The binder covers a mostly helical patch near the start of the target sequence, where leucines, an alanine, a cysteine and a tyrosine lie among polar and charged side chains. The target is N-terminal acetyltransferase A complex auxiliary subunit NAA15 from Mesangiospermae, possibly just one domain of it.

Target sequence: MDLNIIAQISLLEECEYLERALEELHKKESKIVDKLVYKEQEVSLLVKLGHLEEGKALYWALLSMNPDNYW

Starting minibinder, 93 residues: LRRLTPAEIDRLTPAETLVALLLRGAHRLERIEDRAEAERFLRQIKAQHRAAIRQGIISLEDAREFARRLRRIARRIGVHIDLDPEEDAAAAQ

Predicted structure:
Amino acid sequence: MDLNIIAQISLLEECEYLERALEELHKKESKIVDKLVYKEQEVSLLVKLGHLEEGKALYWALLSMNPDNYW
Amino acid sequence: LRRLTPAEIDRLTPAETLVALLLRGAHRLERIEDRAEAERFLRQIKAQHRAAIRQGIISLEDAREFARRLRRIARRIGVHIDLDPEEDAAAAQ
């Protein structure tokens, strides 16, 4: 279960330490079993950090994997 | 609620992290204006609350108190929510 990892990252995000939350998410990638949860968290943090172009690229990659499910 | 520092967050146990997230999440949830966003976040907090109970992280008394808070929020935004802290605590075996 990814609960403890995601909880820590979510707490960092809730306290607005967005760069630290993203750093921890990247460090823990191999330990996160549900990769859609990982990608959703990563896109959310990148958008909030103002990494609009990088977050848009990841978002478009996600849509390319599941194009019929997003619109 | 006072903003935790990154050092304080790093020192928290998994149990303390879930409790902090629940309390801060409820605080933010009470302030969300968009009903669709509030409903989505409420369902996230419900799942976290259930997990905390089933892992034995919070006492049944604390679970009941938090459930009352979530029910008040659900009533305010017009969302039905099933919370049964006693059942969740019993399932923790």
């Amino acid at each position: 279960m990814d609960l403890n990892i995601i909880a820590q990252i979510s707490l960092l995000e809730e306290c607005e330490y967005l760069e630290r939350a993203l750093e921890e998410l990247h460090k823990k990638e191999s330990k996160i079993v549900d990769k859609l949860v990982y990608k959703e968290q990563e896109v959310s943090l990148l958008v909030k950090l103002g990494h609009l172009e990088e977050g848009k690229a990841l978002y478009w990659a996600l849509l390319s994997m599941n194009p019929d499910n997003y619109w | 609620l006072r903003r935790l520092t990154p050092a304080e967050i790093d020192r928290l146990t998994p149990a303390e992290t879930l409790v902090a997230l629940l309390l801060r999440g409820a605080h933010r949830l009470e302030r969300i204006e968009d009903r669709a966003e509030a409903e989505r976040f409420l369902r996230q907090i419900k799942a976290q609350h259930r997990a905390a109970i089933r892992q034995g992280i919070i006492s049944l008394e604390d679970a009941r108190e938090f459930a009352r808070r979530l029910r008040r929020i659900a009533r305010r935004i017009g969302v039905h929510i099933d919370l049964d802290p006693e059942e969740d605590a019993a399932a923790a075996q």

Every structure and every change in binding described here is computed, with nothing measured. Each step makes one edit to the binder and is compared with the best design so far; an edit is carried forward only where stated.

Q: What does A20V, in the binder's second helix, do?

A: It is predicted to impair binding. Alanine rests against target L11, whereas the valine variant cannot be placed reliably on the target. Valine branches close to the backbone, which may suit this helical site poorly.

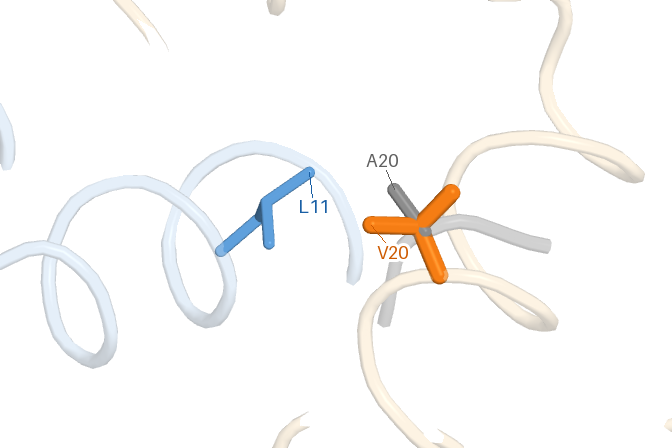
A20V beside target L11, with the old side chain in gray, the new one in orange and the target in blue. Throughout, dashed lines are the polar contacts of just the one model drawn; the text follows the consensus of the predictions, so the two can differ.

Q: How does L18M, in the same helix, fare?

A: Predicted affinity increases greatly, and the edit is kept. Leucine touches target L3 and A7, while methionine touches only L3. Binder R24 also takes over from R28 in lying against target E14. The flexible, unbranched methionine may let the helix settle better, though the contacts alone do not explain so large a gain.

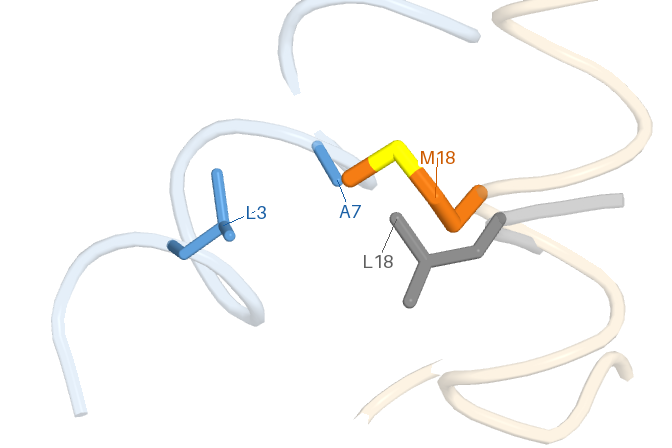
L18M with target L3 and A7.

Q: What follows from R24V, farther along that helix?

A: The variant comes out far behind in the prediction. Arginine lies along target E14 and C15; with valine, no dependable arrangement of the complex emerges. A short, branched side chain probably cannot reach across this surface.

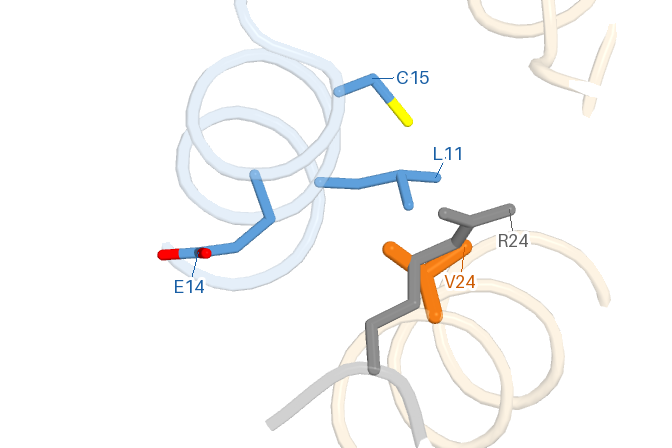
R24V near target L11, E14 and C15.

Q: What happens with A20Q?

A: This edit is expected to enhance affinity, and it joins L18M. Glutamine keeps the contact with target L11, while binder R3 gains a hydrogen bond to target Y17 and binder I57 meets target N4. Since glutamine fits, valine's difficulty here is more likely its shape than its size.

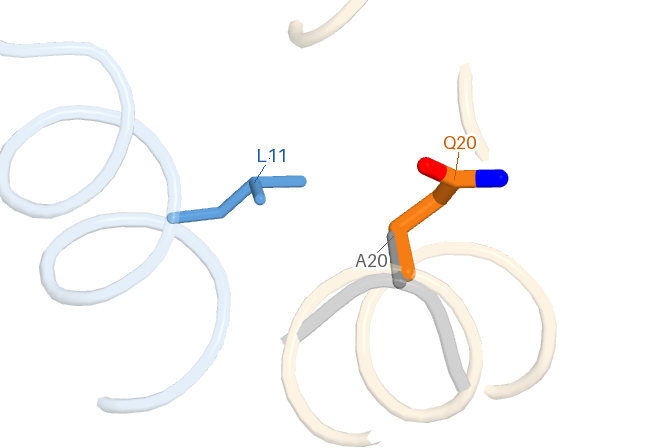
A20Q next to target L11.

Q: What is the effect of R3F, in the binder's opening loop?

A: Predicted affinity decreases. Arginine hydrogen-bonds to target Y17 and the backbone of target C15, and also leans on Y17. Phenylalanine touches target C15 and E16 instead. Its rigid ring may fit this loop poorly; the lost hydrogen bonds need not be the cause.

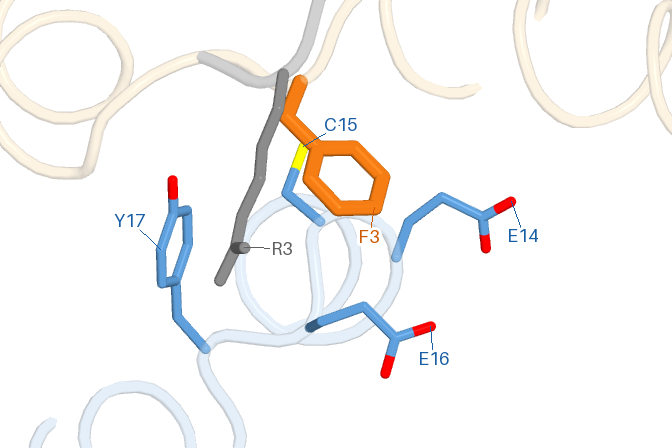
R3F with target E14, C15, E16 and Y17.

Q: How does I9F, in the first helix, compare?

A: It is predicted to impair binding severely. Isoleucine nestles among target L11, L12, C15 and Y17, and the phenylalanine variant has no trustworthy placement. This hydrophobic hollow seems too tight for an aromatic ring.

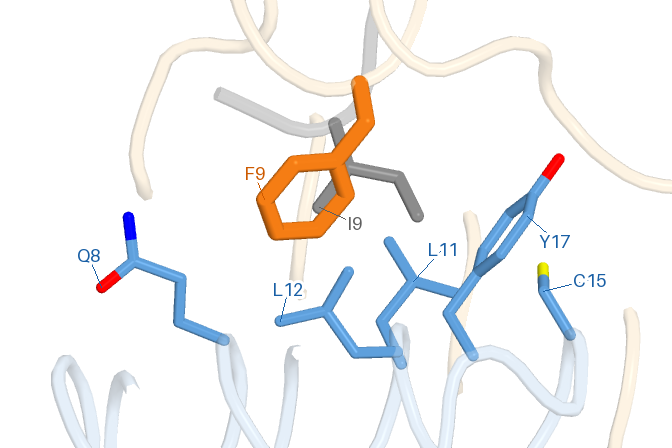
I9F among target Q8, L11, L12, C15 and Y17.

Q: What does P14H do near the start of the second helix?

A: Predicted affinity decreases sharply. Proline sits against target N4, but with histidine the binder's position becomes uncertain. Proline's compact ring may both fit the surface and set the local backbone shape.

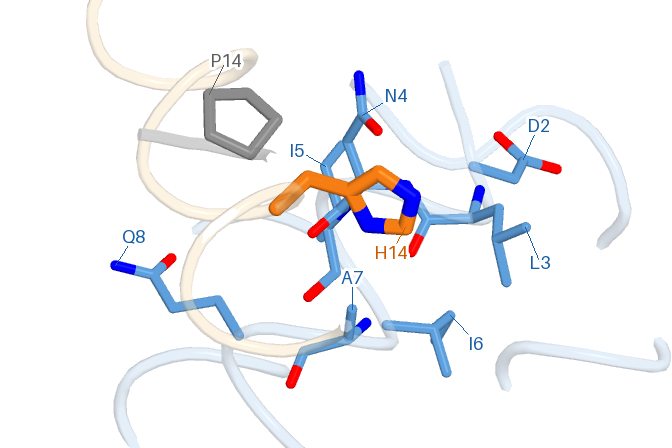
P14H laid onto the earlier design's pose, with target residues D2 through Q8.

Q: And T17L, one turn along?

A: It comes out far behind in the prediction. Threonine contacts target A7, Q8 and L11, and leucine retains only Q8 and L11. Binder I57 also leaves target N4. New contacts from binder R3 to target C15 and binder D10 to target Q8 do not compensate. The larger leucine may hold the helix away from its preferred seat.

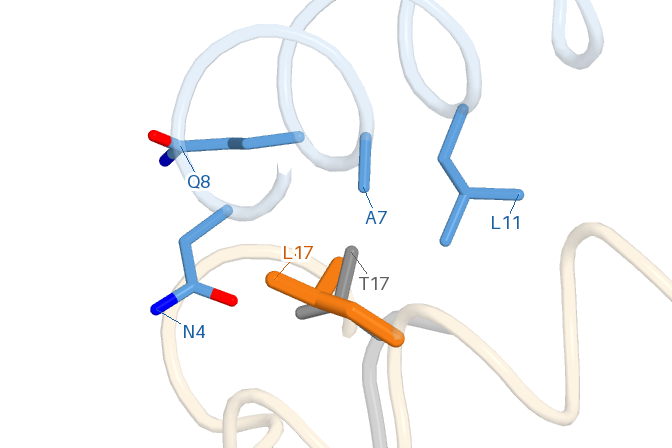
T17L with target N4, A7, Q8 and L11.

Q: What comes of G25R, within the second helix?

A: It is predicted to improve binding and is carried forward with L18M and A20Q. Glycine has no lasting target contact, whereas arginine forms a salt bridge with target E14. Binder L21 gains contact with target L11, and binder R24 loses its contact with E14. Either the charge pairing or a steadier helix without glycine could be responsible.

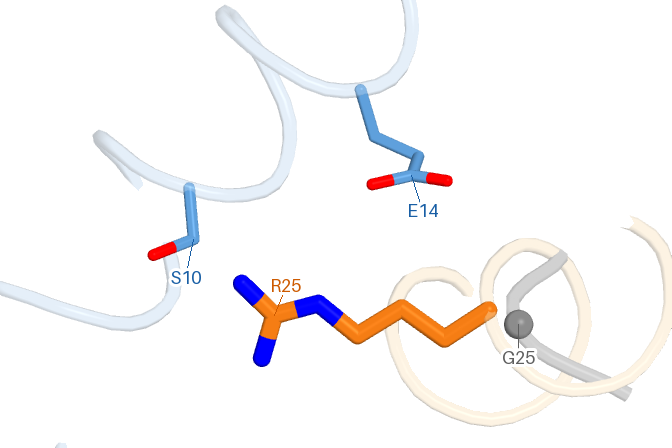
G25R near target S10 and E14.

Q: How does L12W fare, in the loop between the binder's first two helices?

A: The edit is expected to reduce affinity. Leucine only grazes target L11, and tryptophan presses against it. Binder L4 gains contact with target L11 and C15, but binder I9 loses target C15 and Y17. The added bulk appears to disturb a neighbor's fit.

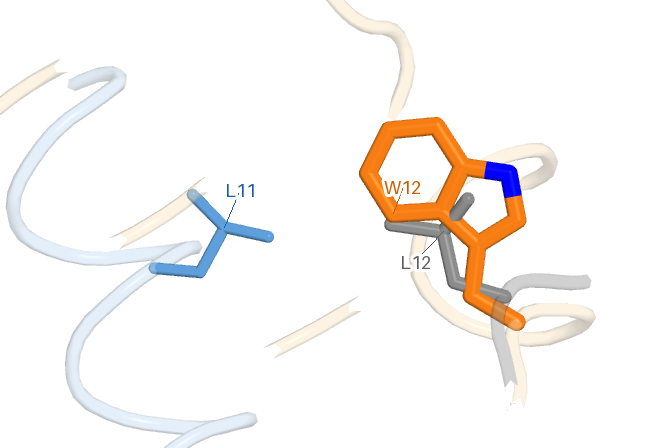
Binder L12W beside target L11.

Q: What does L21T do in the middle of the second helix?

A: Predicted affinity decreases greatly. Leucine spans target A7, S10 and L11. Threonine keeps S10 and hydrogen-bonds to the backbone of A7, but gives up L11. Among other shifts, binder I57 loses target N4 and binder R28 approaches the similarly charged target K48. A hydrogen bond seems a poor exchange for this hydrophobic coverage.

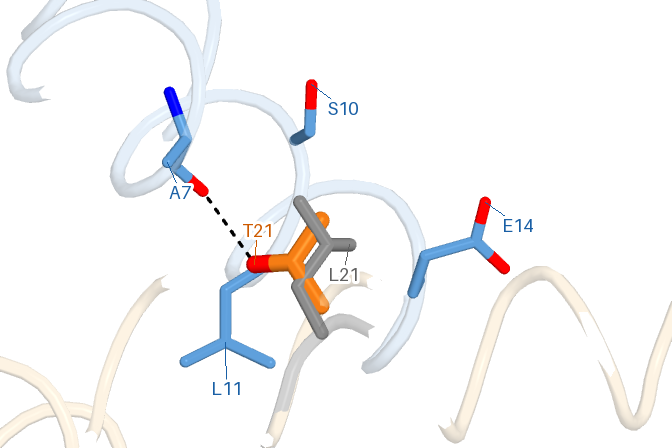
L21T with target A7, S10, L11 and E14.

Q: What about T5L, in the opening loop?

A: Predicted binding is essentially unchanged, so threonine stays. Both side chains merely brush target Y17, suggesting that extra hydrophobic surface has little to cover here.

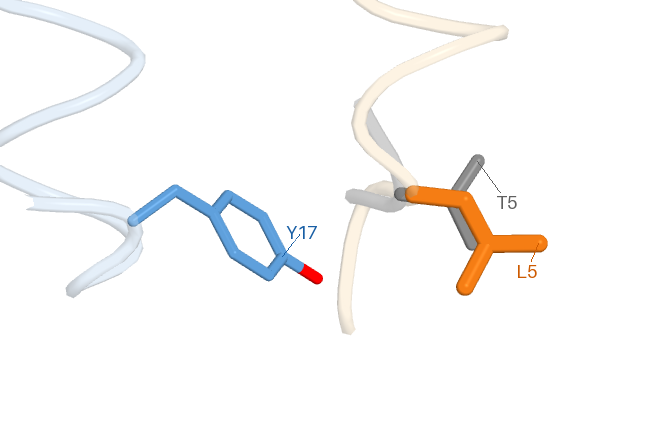
T5L near target Y17.

Q: How does P14L compare?

A: It is expected to reduce affinity substantially. Leucine touches target N4 as proline does, yet binder L21 loses target A7 and L11, binder Q55 loses target L3, and binder R28 nears the positive target K48. Replacing proline apparently shifts the wider interface even when the local contact survives.

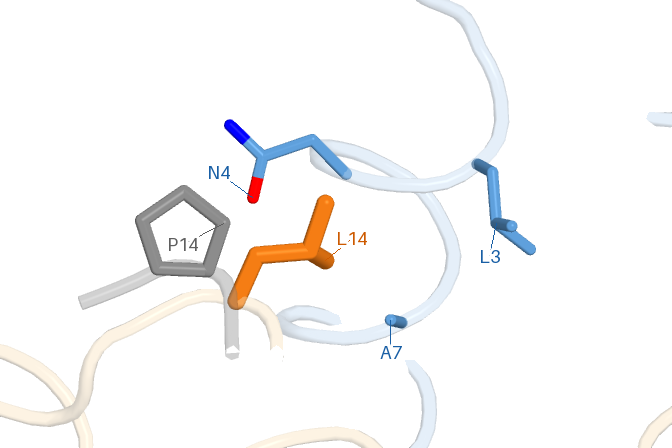
P14L with target L3, N4 and A7.

Q: What is the effect of R3L?

A: It comes out about level in the prediction and is not adopted. In the best design so far, arginine simply rests on target Y17. Leucine meets target C15 instead, and binder L21 loses target L11. Charge therefore looks dispensable here, and phenylalanine's penalty may reflect its shape, although it was tried in an earlier design.

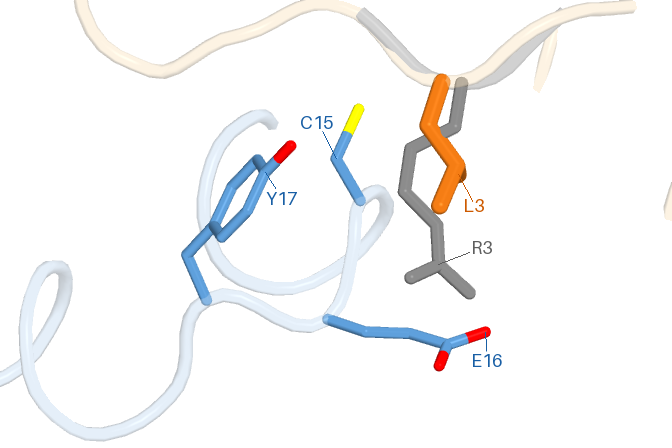
Binder R3L near target C15, E16 and Y17.

Q: What follows from P14S?

A: Predicted affinity decreases steeply. Proline lies against target N4, and the serine variant has no convincing position on the target. Since a small side chain fares poorly just as histidine and leucine do, bulk alone is an unlikely cause. Proline's hold on the backbone near the helix start is the likelier requirement.

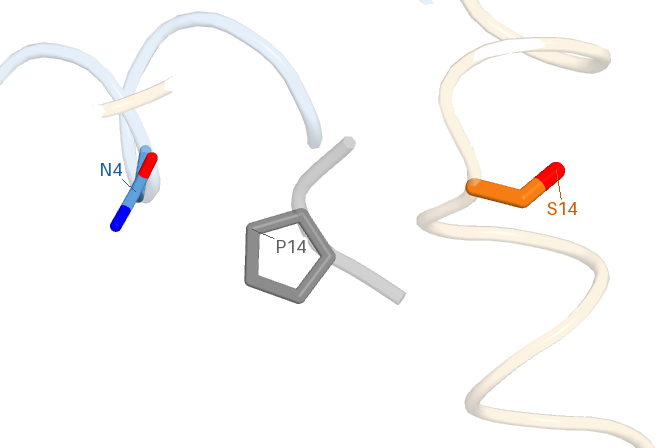
P14S laid onto the earlier design's pose, beside target N4.

Q: What happens with R28P, late in the second helix?

A: This edit is predicted to impair binding greatly. Arginine's salt bridge with target E14 disappears, proline makes no sustained target contact, and binder L21 loses target L11. Proline also lacks the backbone hydrogen needed inside a helix, so lost charge and helix distortion cannot be separated.

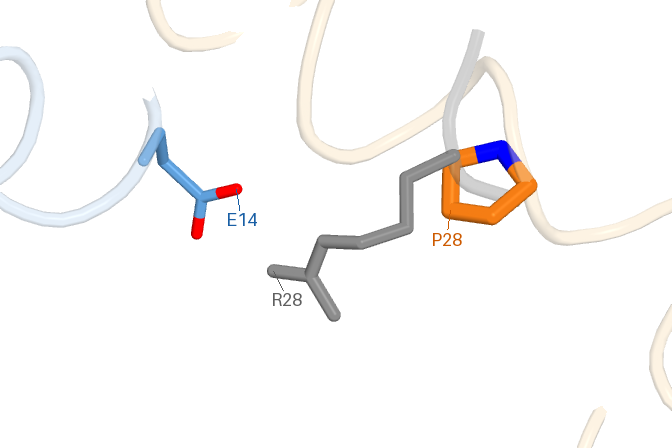
R28P near target E14.

Q: What does R25P do?

A: The variant falls far behind in the prediction. Arginine pairs with target E14, while proline leaves the complex without a reliable model. A proline this deep in the helix probably bends or breaks it.

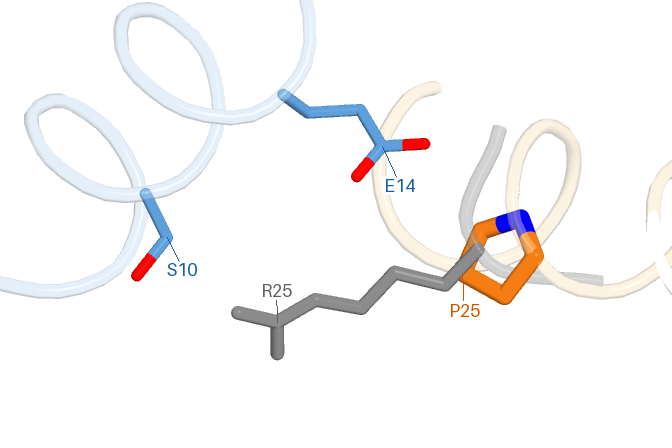
R25P with target S10 and E14.

Q: How does D10Y, in the first helix, fare?

A: Predicted affinity stays about the same, and aspartate remains. Its salt bridge with target R20 gives way to tyrosine lying against target L12, while binder P6 gains contact with target R20. The new packing may roughly offset the lost charge pair.

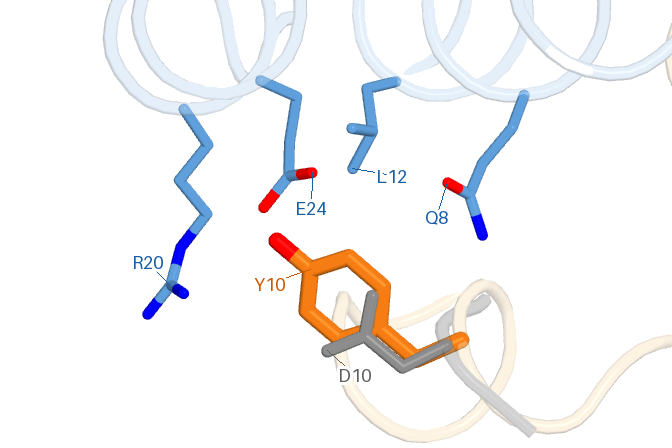
D10Y with target Q8, L12, R20 and E24.

Q: What comes of R25M?

A: It is expected to leave affinity much as it is, so arginine stays. The salt bridge with target E14 is lost, and methionine only skims that residue. This suggests that G25R helps mainly by replacing flexible glycine with a helix-friendly residue, and that R25P suffers from its backbone more than from lost charge.

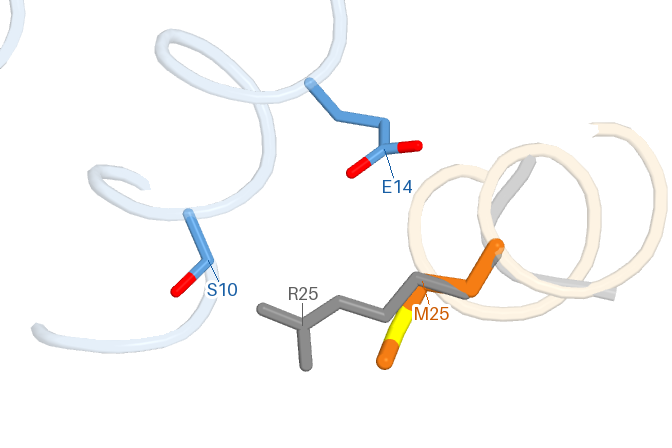
R25M near target S10 and E14.

The best design overall carries L18M, A20Q and G25R. It comes out far ahead of the start in the prediction, and its interface is modelled with confidence.

Final sequence: LRRLTPAEIDRLTPAETMVQLLLRRAHRLERIEDRAEAERFLRQIKAQHRAAIRQGIISLEDAREFARRLRRIARRIGVHIDLDPEEDAAAAQ

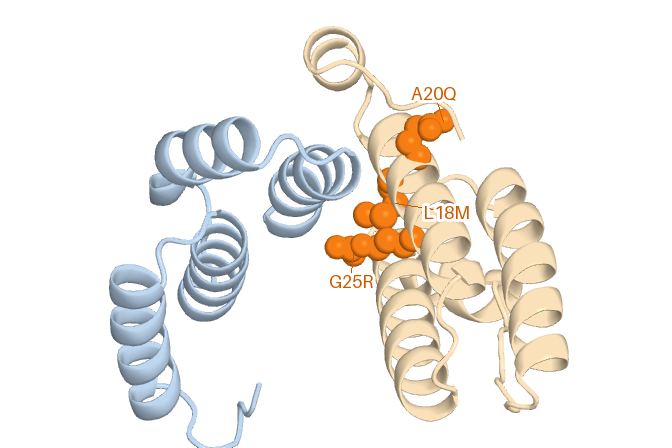
The whole final complex, with the target in pale blue, the binder in pale orange and the side chains from L18M, A20Q and G25R as orange spheres.

Against this target, the predictions favor a close fit around target L11. Binder position 9 calls for an aliphatic side chain like isoleucine in the hollow of target L11, L12, C15 and Y17. The second helix does best with proline at 14 against target N4, small threonine at 17, flexible methionine at 18 on target L3, glutamine at 20, and hydrophobic leucine at 21 across target A7, S10 and L11. Farther along, the predictions favor long arginines at binder positions 24 and 28, reaching target C15 and E14, and a helix-friendly residue at 25, charged or not. Binder positions 5 and 10 tolerate the edits tried, and position 3 accepts leucine. The predictions disfavor aromatic bulk at binder positions 3, 9 and 12, leucine at 17, short branched side chains at 20, 21 and 24, replacement of the proline at 14, and new prolines inside the second helix.